Interface edits in a minibinder against GSK3-beta interaction protein

The target was the GSK3-beta interaction protein from Microplitis.

Target sequence: MIHEEKVLDENEWKIEAQAIINDVKNHVLEINISHKLPSTNNKIYLNLTTLEGFKYTIEVSSAGFSIIADQHDTITNTRTQVFETPYGLLDSISEKYRESFGNDLIDKLNNLSDS

Starting binder sequence: QLSPPELWDLLIYIYIFLIILKGGELMSREGRYRYPSVKELREMNKNVSEEQIAEKYNKSPEEVKKLRAKMEKAIDEFEEALKRAEEEEEEEEQ

Folding the sequences together gives this model.
């Protein structure tokens, strides 16, 4: 009997990663699943290029989201704090993400008619 | 009038915004990447501090009040769209 409940397997991590990518792709230059860093049942790696042009490798696991390198496809022993969501991570590191997301949200809300 | 897919996209944006206000923390730890229900969004919007929004984003109290009202309206419109879709399915089954 498996004691842990919603533990994701490798395929489920890829599905979750793609959903994350879809949520934020319009507010970054590039975000995709790393093809060079192997995913496992415990984690998956994303390559991020912010709107500022900064590159990062993001480790995604049950612990959350952390930056583990300031290059694509790279693992280091240095890591930032663990963020619970990709949105918190991006909000923390990318001023242009904050502006792009905020402007888009306001535009979408303004398209709602008052009634 | 927004279509159901457009309303859903807007609700995802609202969800992301509300997460950011709480310091990027999830309301629930289970199913790490799970989209919210309408009930979850209403509770999050109800519990957000207008003072936090005003301070964090340098907005007036009036701007913040309007923002929250628009978010609540979007949630209402999505819930209505879901009800219409359910009613149409029931009519087709008869």
């Amino acid at each position: 009997m498996i004691h842990e409940e919603k533990v994701l397997d490798e395929n489920e991590w890829k599905i979750e990663a793609q959903a994350i990518i879809n949520d934020v792709k319009n507010h970054v230059l590039e975000i995709n699943i790393s093809h060079k860093l192997p995913s496992t049942n415990n984690k998956i790696y994303l390559n991020l290029t912010t709107l500022e042009g900064f590159k990062y490798t993001i480790e995604v696991s049950s612990a959350g989201f952390s930056i583990i390198a300031d290059q694509h496809d790279t693992i280091t022993n240095t890591r930032t704090q663990v963020f619970e969501t990709p949105y918190g991570l991006l909000d923390s590191i990318s001023e242009k993400y904050r502006e792009s997301f905020g402007n888009d949200l306001i535009d979408k809300l303004n398209n709602l008619s008052d009634s | 009038q927004l279509s159901p897919p457009e309303l859903w996209d807007l609700l995802i944006y609202i969800y992301i915004f509300l997460i950011i206000l709480k310091g990027g923390e999830l309301m629930s730890r289970e199913g790490r990447y799970r989209y919210p229900s309408v009930k979850e969004l209403r509770e999050m919007n109800k519990n957000v501090s207008e003072e936090q929004i005003a301070e964090k984003y340098n907005k007036s109290p009036e701007e913040v009040k309007k923002l929250r009202a628009k978010m609540e309206k979007a949630i209402d419109e999505f819930e209505e769209a879901l009800k219409r879709a359910e009613e149409e399915e029931e009519e087709e089954e008869q």

All structures and binding outcomes described here came from computation, not from experimental measurement.

Step 1. M27P replaced a binder loop methionine that had no stable contact with the target. The edit was expected to raise affinity and became part of the running best. P27 made no lasting contact either, so contacts did not explain the gain; proline may have stiffened the loop.

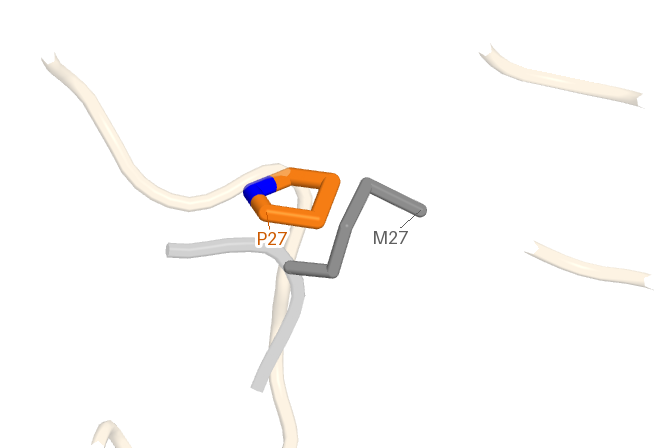
M27P, with the old side chain gray and the new one orange; target residues, blue in other close-ups, are too distant to appear. Here and below, any dashes link polar atoms that lie close in one sampled model; a bond that most other predictions lack is treated as absent in the text.

Step 2. I14K, I16T and K56Q were combined. I14 had grazed target L105 and L109, I16 had rested against target Y87 and F101, and K56 had formed a salt bridge with target D91. The edits left a much weaker predicted binder and were dropped. No reliable pose emerged, possibly because polar groups disrupted the first helix's hydrophobic face.

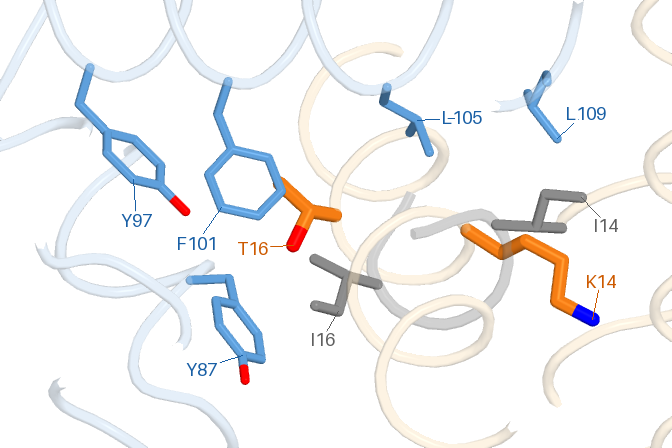
I16T and I14K with target Y87, Y97, F101, L105 and L109.

Step 3. Y13Q, I19A and K83R came next. Y13 had hydrogen-bonded to target H27 and D104 while lying against F101, L105 and K108; I19 had touched target T85 and Y87; K83 had no regular partner. All told, the variant was predicted to bind far more weakly. The binder shifted, Q13 held only target K108, and A19 lost contact, suggesting that too much packing surface had been removed.

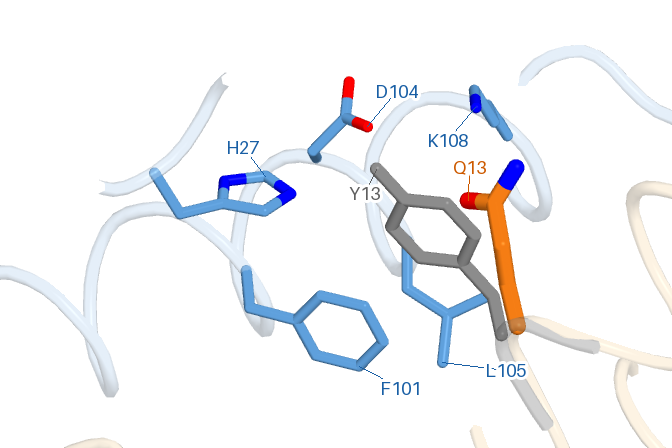
Y13Q with target H27, F101, D104, L105 and K108.

Step 4. L2F, F17R and L67F altered residues that had contacted target N111 and L112, F101 and L105, and L109, respectively. As a result, much of the predicted affinity was lost. The binder could not be placed with confidence. Forcing arginine's charge into a hydrophobic patch was a plausible cause, though no edit was isolated.

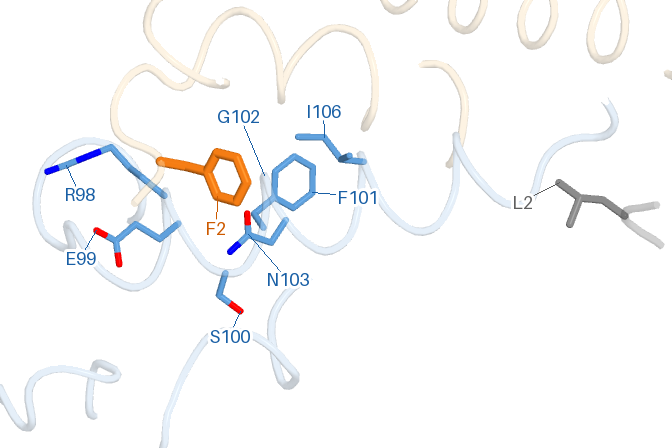
L2F, with the variant laid onto the earlier design's pose, and target R98, F101, G102 and I106.

Step 5. D9R, I19G and L67Q changed an aspartate paired with target K108, an isoleucine against target T85 and Y87, and a leucine against target L109. Their computed effect was to lower affinity sharply. In a shifted pose, R9 and G19 had no stable partners and Q67 met target I106. Repulsion from target K108 and a helix loosened by glycine may both have contributed.

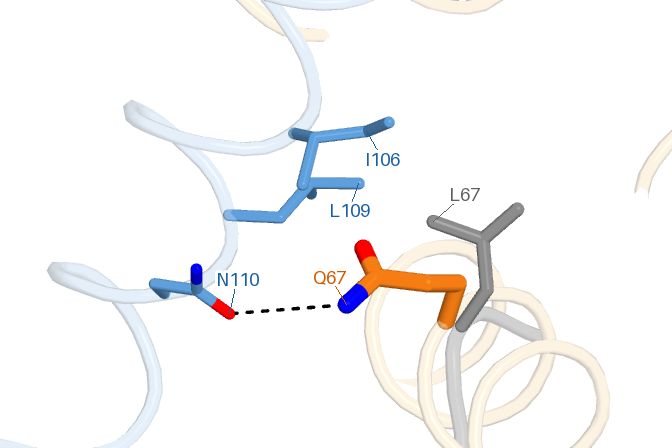
L67Q with target I106, L109 and N110.

Step 6. L10I, I16L and I20K all lay in the first helix. L10 had touched target K108, L109 and L112; I16 and I20 had shared target Y87 and F101, with I20 also reaching D91. The edits were expected to lower affinity. L16 kept its partners and K20 gained a salt bridge to target D91, but K20 left target F101 and I10 retained only target K108. The lost hydrophobic packing probably outweighed the new charge pair.

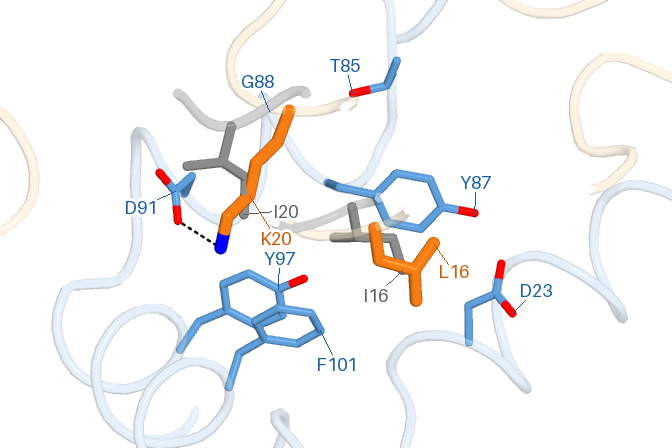
I20K and I16L with target Y87, D91, Y97 and F101.

Step 7. Y13F, G24D and L26S altered the tyrosine bonded to target H27 and D104, and loop residues whose backbones bonded to target T85 and E84, respectively. They left a far weaker binder in the prediction. D24 added hydrogen bonds, but F13 lacked those of tyrosine and S26 no longer leaned on target T85. The missing tyrosine hydroxyl, or an extra acid beside target E84, could have been responsible.

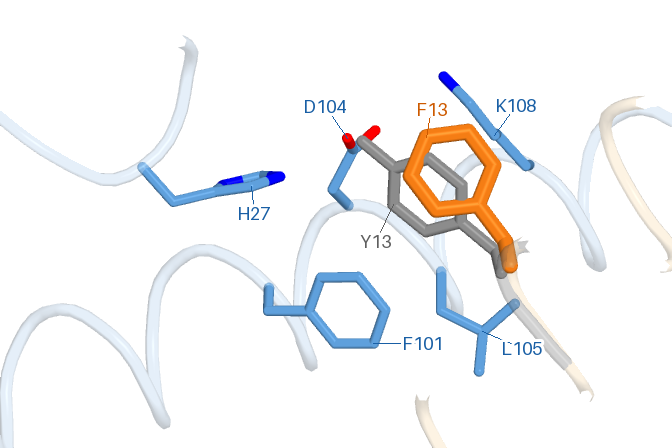
Y13F with target H27, F101, D104, L105 and K108.

Step 8. I16L was made alone, at the position facing target Y87 and F101. Overall, the variant was modelled as binding much more weakly. L16 still touched both rings, but binder I19 came away from target T85 and Y87, and binder L2 from target N111. Moving the side chain's branch point outward apparently disturbed neighbouring packing.

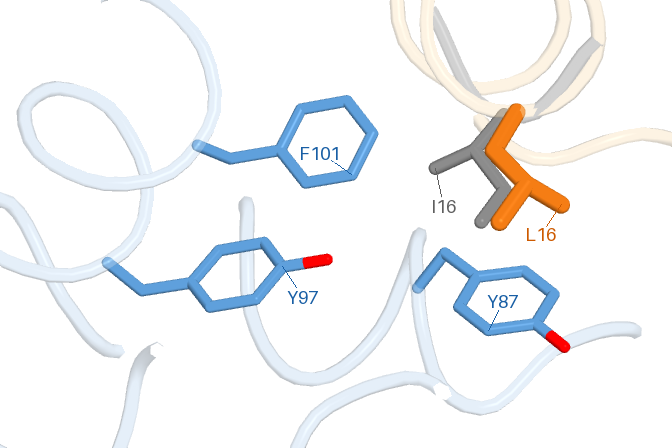
I16L with target Y87, Y97 and F101.

Step 9. I16V, L26P and K56H replaced residues that had engaged target Y87 and F101, E84 and T85, and D91, respectively. Predicted affinity was lost as a result. The pose moved; V16 kept both aromatic partners and H56 engaged target D91 and R98, but P26 lost the backbone hydrogen bond to target E84. Proline's lack of an amide hydrogen offered a likely explanation.

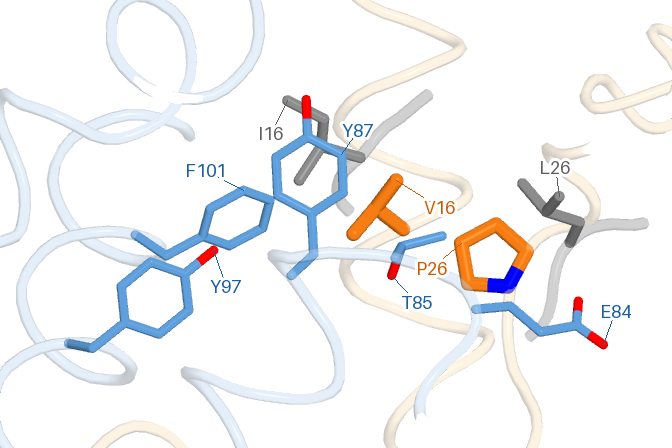
I16V and L26P with target E84, T85, Y87 and F101.

Step 10. D9K, K56A and K70A changed the salt-bridge partners of target K108 and D91 and a lysine hydrogen-bonded to target N110. Their predicted effect was to reduce affinity. All these polar links disappeared and the binder shifted, although A70 still touched target L109. Together, the links may have helped position the helices.

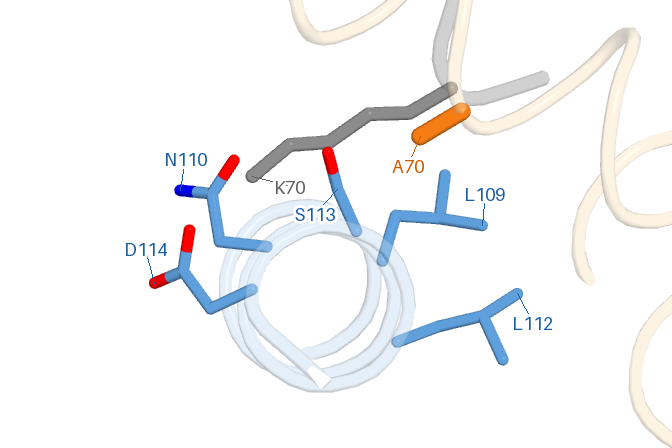
K70A with target L109, N110, L112 and S113.

Step 11. K56H alone replaced the lysine paired with target D91. The edit was expected to leave affinity essentially intact, and the running best still carried only M27P. H56 hydrogen-bonded to target D91 and, along with binder Y57, lay against target R98. These contacts seemingly made up for the salt bridge.

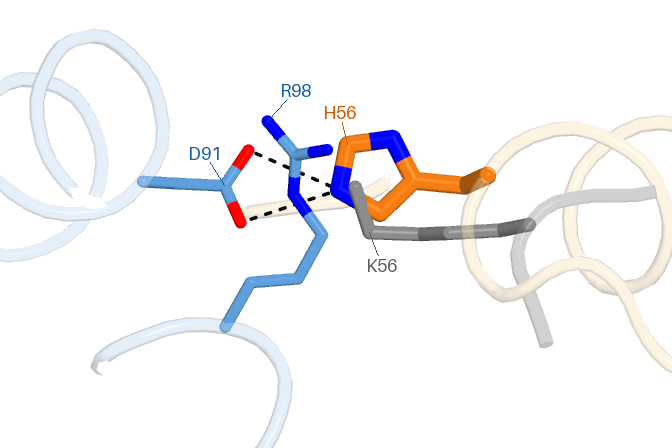
K56H with target D91 and R98.

Step 12. G31S and M71I accompanied K56H. G31 had no persistent contact, M71 had touched target L109, and K56 had paired with target D91. The edits left a stronger predicted binder, which became the running best. H56 again engaged target D91 and R98, I71 stayed on target L109, and S31 remained free, while binder D9 lost its salt bridge. Since K56H alone was neutral, the gain probably involved serine steadying the second helix or isoleucine fitting more snugly.

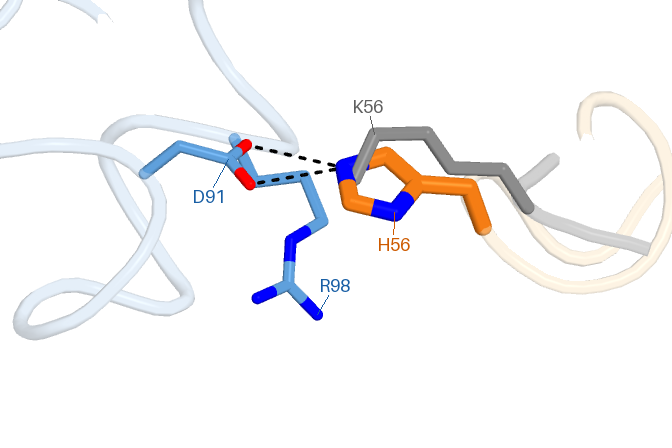
K56H in the combined variant, with target D91 and R98.

Step 13. E25D, K70I and K73I followed. E25 had sat near the like charge of target E84; K70 had contacted target L109 and N110, and K73 target L112 and S113. Taken together, the variant was predicted to bind far more weakly. D25 remained beside target E84, I70 met target L109 and S113, and I73 only brushed target L112. Hydrophobic bulk apparently could not replace the lysines' hydrogen bonds to target N110 and the S113 backbone.

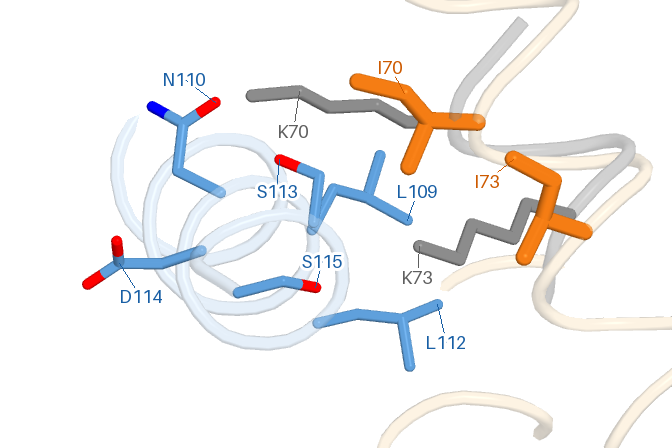
K70I and K73I with target L109, N110, L112 and S113.

Step 14. I14V, I19L and R32M were made together. I14 had skimmed target L105 and L109, I19 had touched target Y87, and R32 had bonded to target E5 and the S62 backbone. As a result of the edits, computed affinity fell steeply. V14 remained marginal, L19 lost contact, and M32 made only glancing contacts. Loss of arginine's salt bridge and a poorer fit at position 19 were both possible causes.

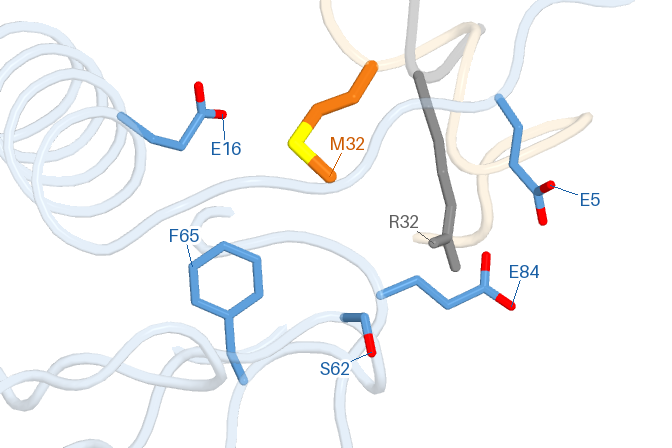
R32M with target E5, E16, S62, F65 and E84.

Step 15. L10Q, I71L and E77P surrounded one target helix, where L10 had contacted target K108, L109 and L112, I71 target L109, and E77 target L112. Their modelled effect was a large drop in affinity. No dependable pose was found. Glutamine may have spoiled the leucine packing, and proline may have broken the binder's fifth helix.

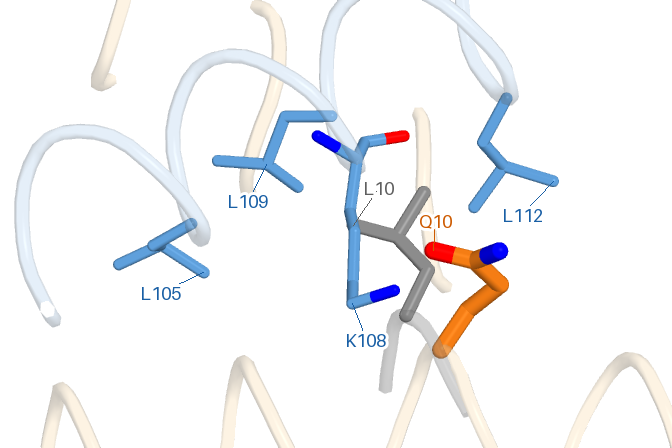
L10Q with target L105, K108, L109 and L112.

Step 16. Q1S, E25Y and L26T changed a terminal residue grazing target S113, the glutamate near target E84, and the leucine holding target E84 and T85. The edits were expected to lower affinity greatly. Y25 hydrogen-bonded to target E16 and touched F65 and T85, but the pose shifted, T26 disengaged, and binder G24 lost its bond to target T85. The loop's original backbone pairing seemed worth more than the new contacts.

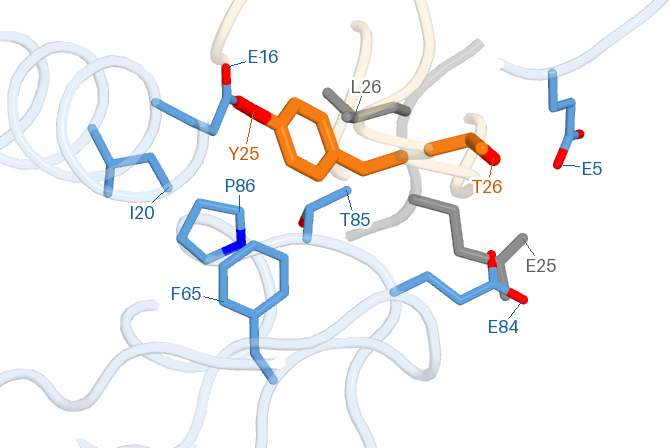
E25Y and L26T, with the old binder laid onto the new pose, and target E16, F65, E84 and T85.

Step 17. L2M, I16V and E77V were combined. L2 and E77 had both touched target L112, and I16 target Y87 and F101. The edits left a binder predicted to be stronger, and it became the running best. All three kept their partners and M2 also reached target N111, though binder K73 left target L112. More hydrophobic surroundings for that leucine may have helped, while V16 preserved isoleucine's branching next to the backbone.

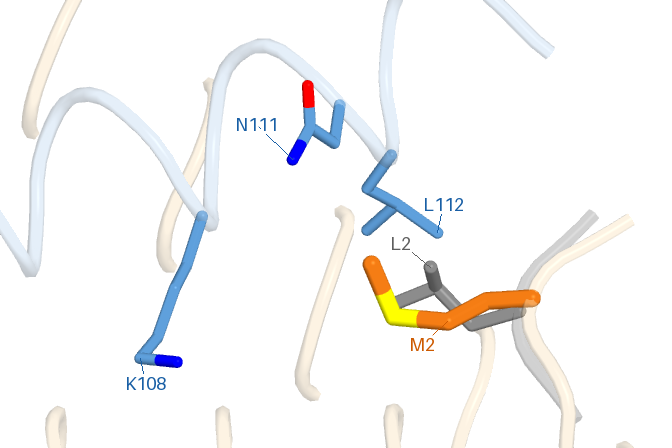
L2M with target K108, N111 and L112.

Step 18. M2D, L26Y and A74W were introduced. M2 had lain against target N111 and L112, L26 had held target E84 and T85, and A74 had scarcely reached target L109 and L112. All told, the variant was computed to bind much more weakly. W74 met target L112, but the binder shifted, D2 disengaged, Y26 only grazed target E84, and binder F17 and I20 left target F101. Added bulk, or a charge near target L112, may have displaced the binder.

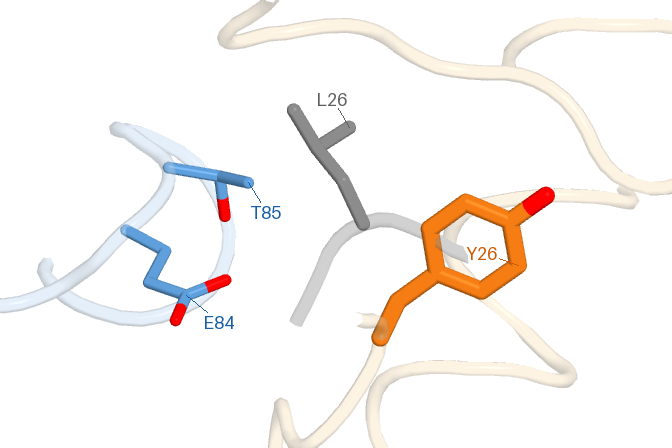
L26Y with target E84 and T85.

The best design overall came from step 17 and carried L2M, I16V, M27P, G31S, K56H, M71I and E77V. It was predicted to bind far better than the start, with a confidently modelled interface.

Final binder sequence: QMSPPELWDLLIYIYVFLIILKGGELPSRESRYRYPSVKELREMNKNVSEEQIAEHYNKSPEEVKKLRAKIEKAIDVFEEALKRAEEEEEEEEQ

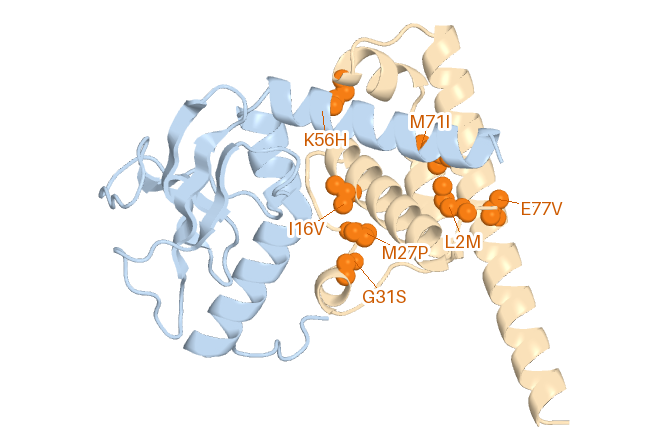
The final complex, with the target pale blue, the binder pale orange and side chains that differ from the start as orange spheres.

The predictions favored a hydrophobic binder face along target Y87, F101, L105, L109 and L112. Binder L10, V16, F17 and I20 formed its centre, with M2, I71 and V77 around target L109 and L112. Position 16 accepted isoleucine or valine but not leucine, so shape appeared to matter alongside hydrophobicity.

Around this face, the favored designs kept hydrogen-bonding side chains: Y13 for target H27 and D104, histidine or lysine at 56 for target D91, and K70 for target N110. Binder D9 could pair with target K108, although one predicted gain came without that bridge. In the loop, G24 and L26 maintained backbone bonds to target T85 and E84, and proline was favored at 27.

The predictions disfavored variants that put polar or charged residues on the hydrophobic face, reversed the charge at 9, or replaced binder Y13, I19, L26 or K70. Most edits were tested in groups, so these cautions were less certain than the individual findings for M27P, I16L and K56H.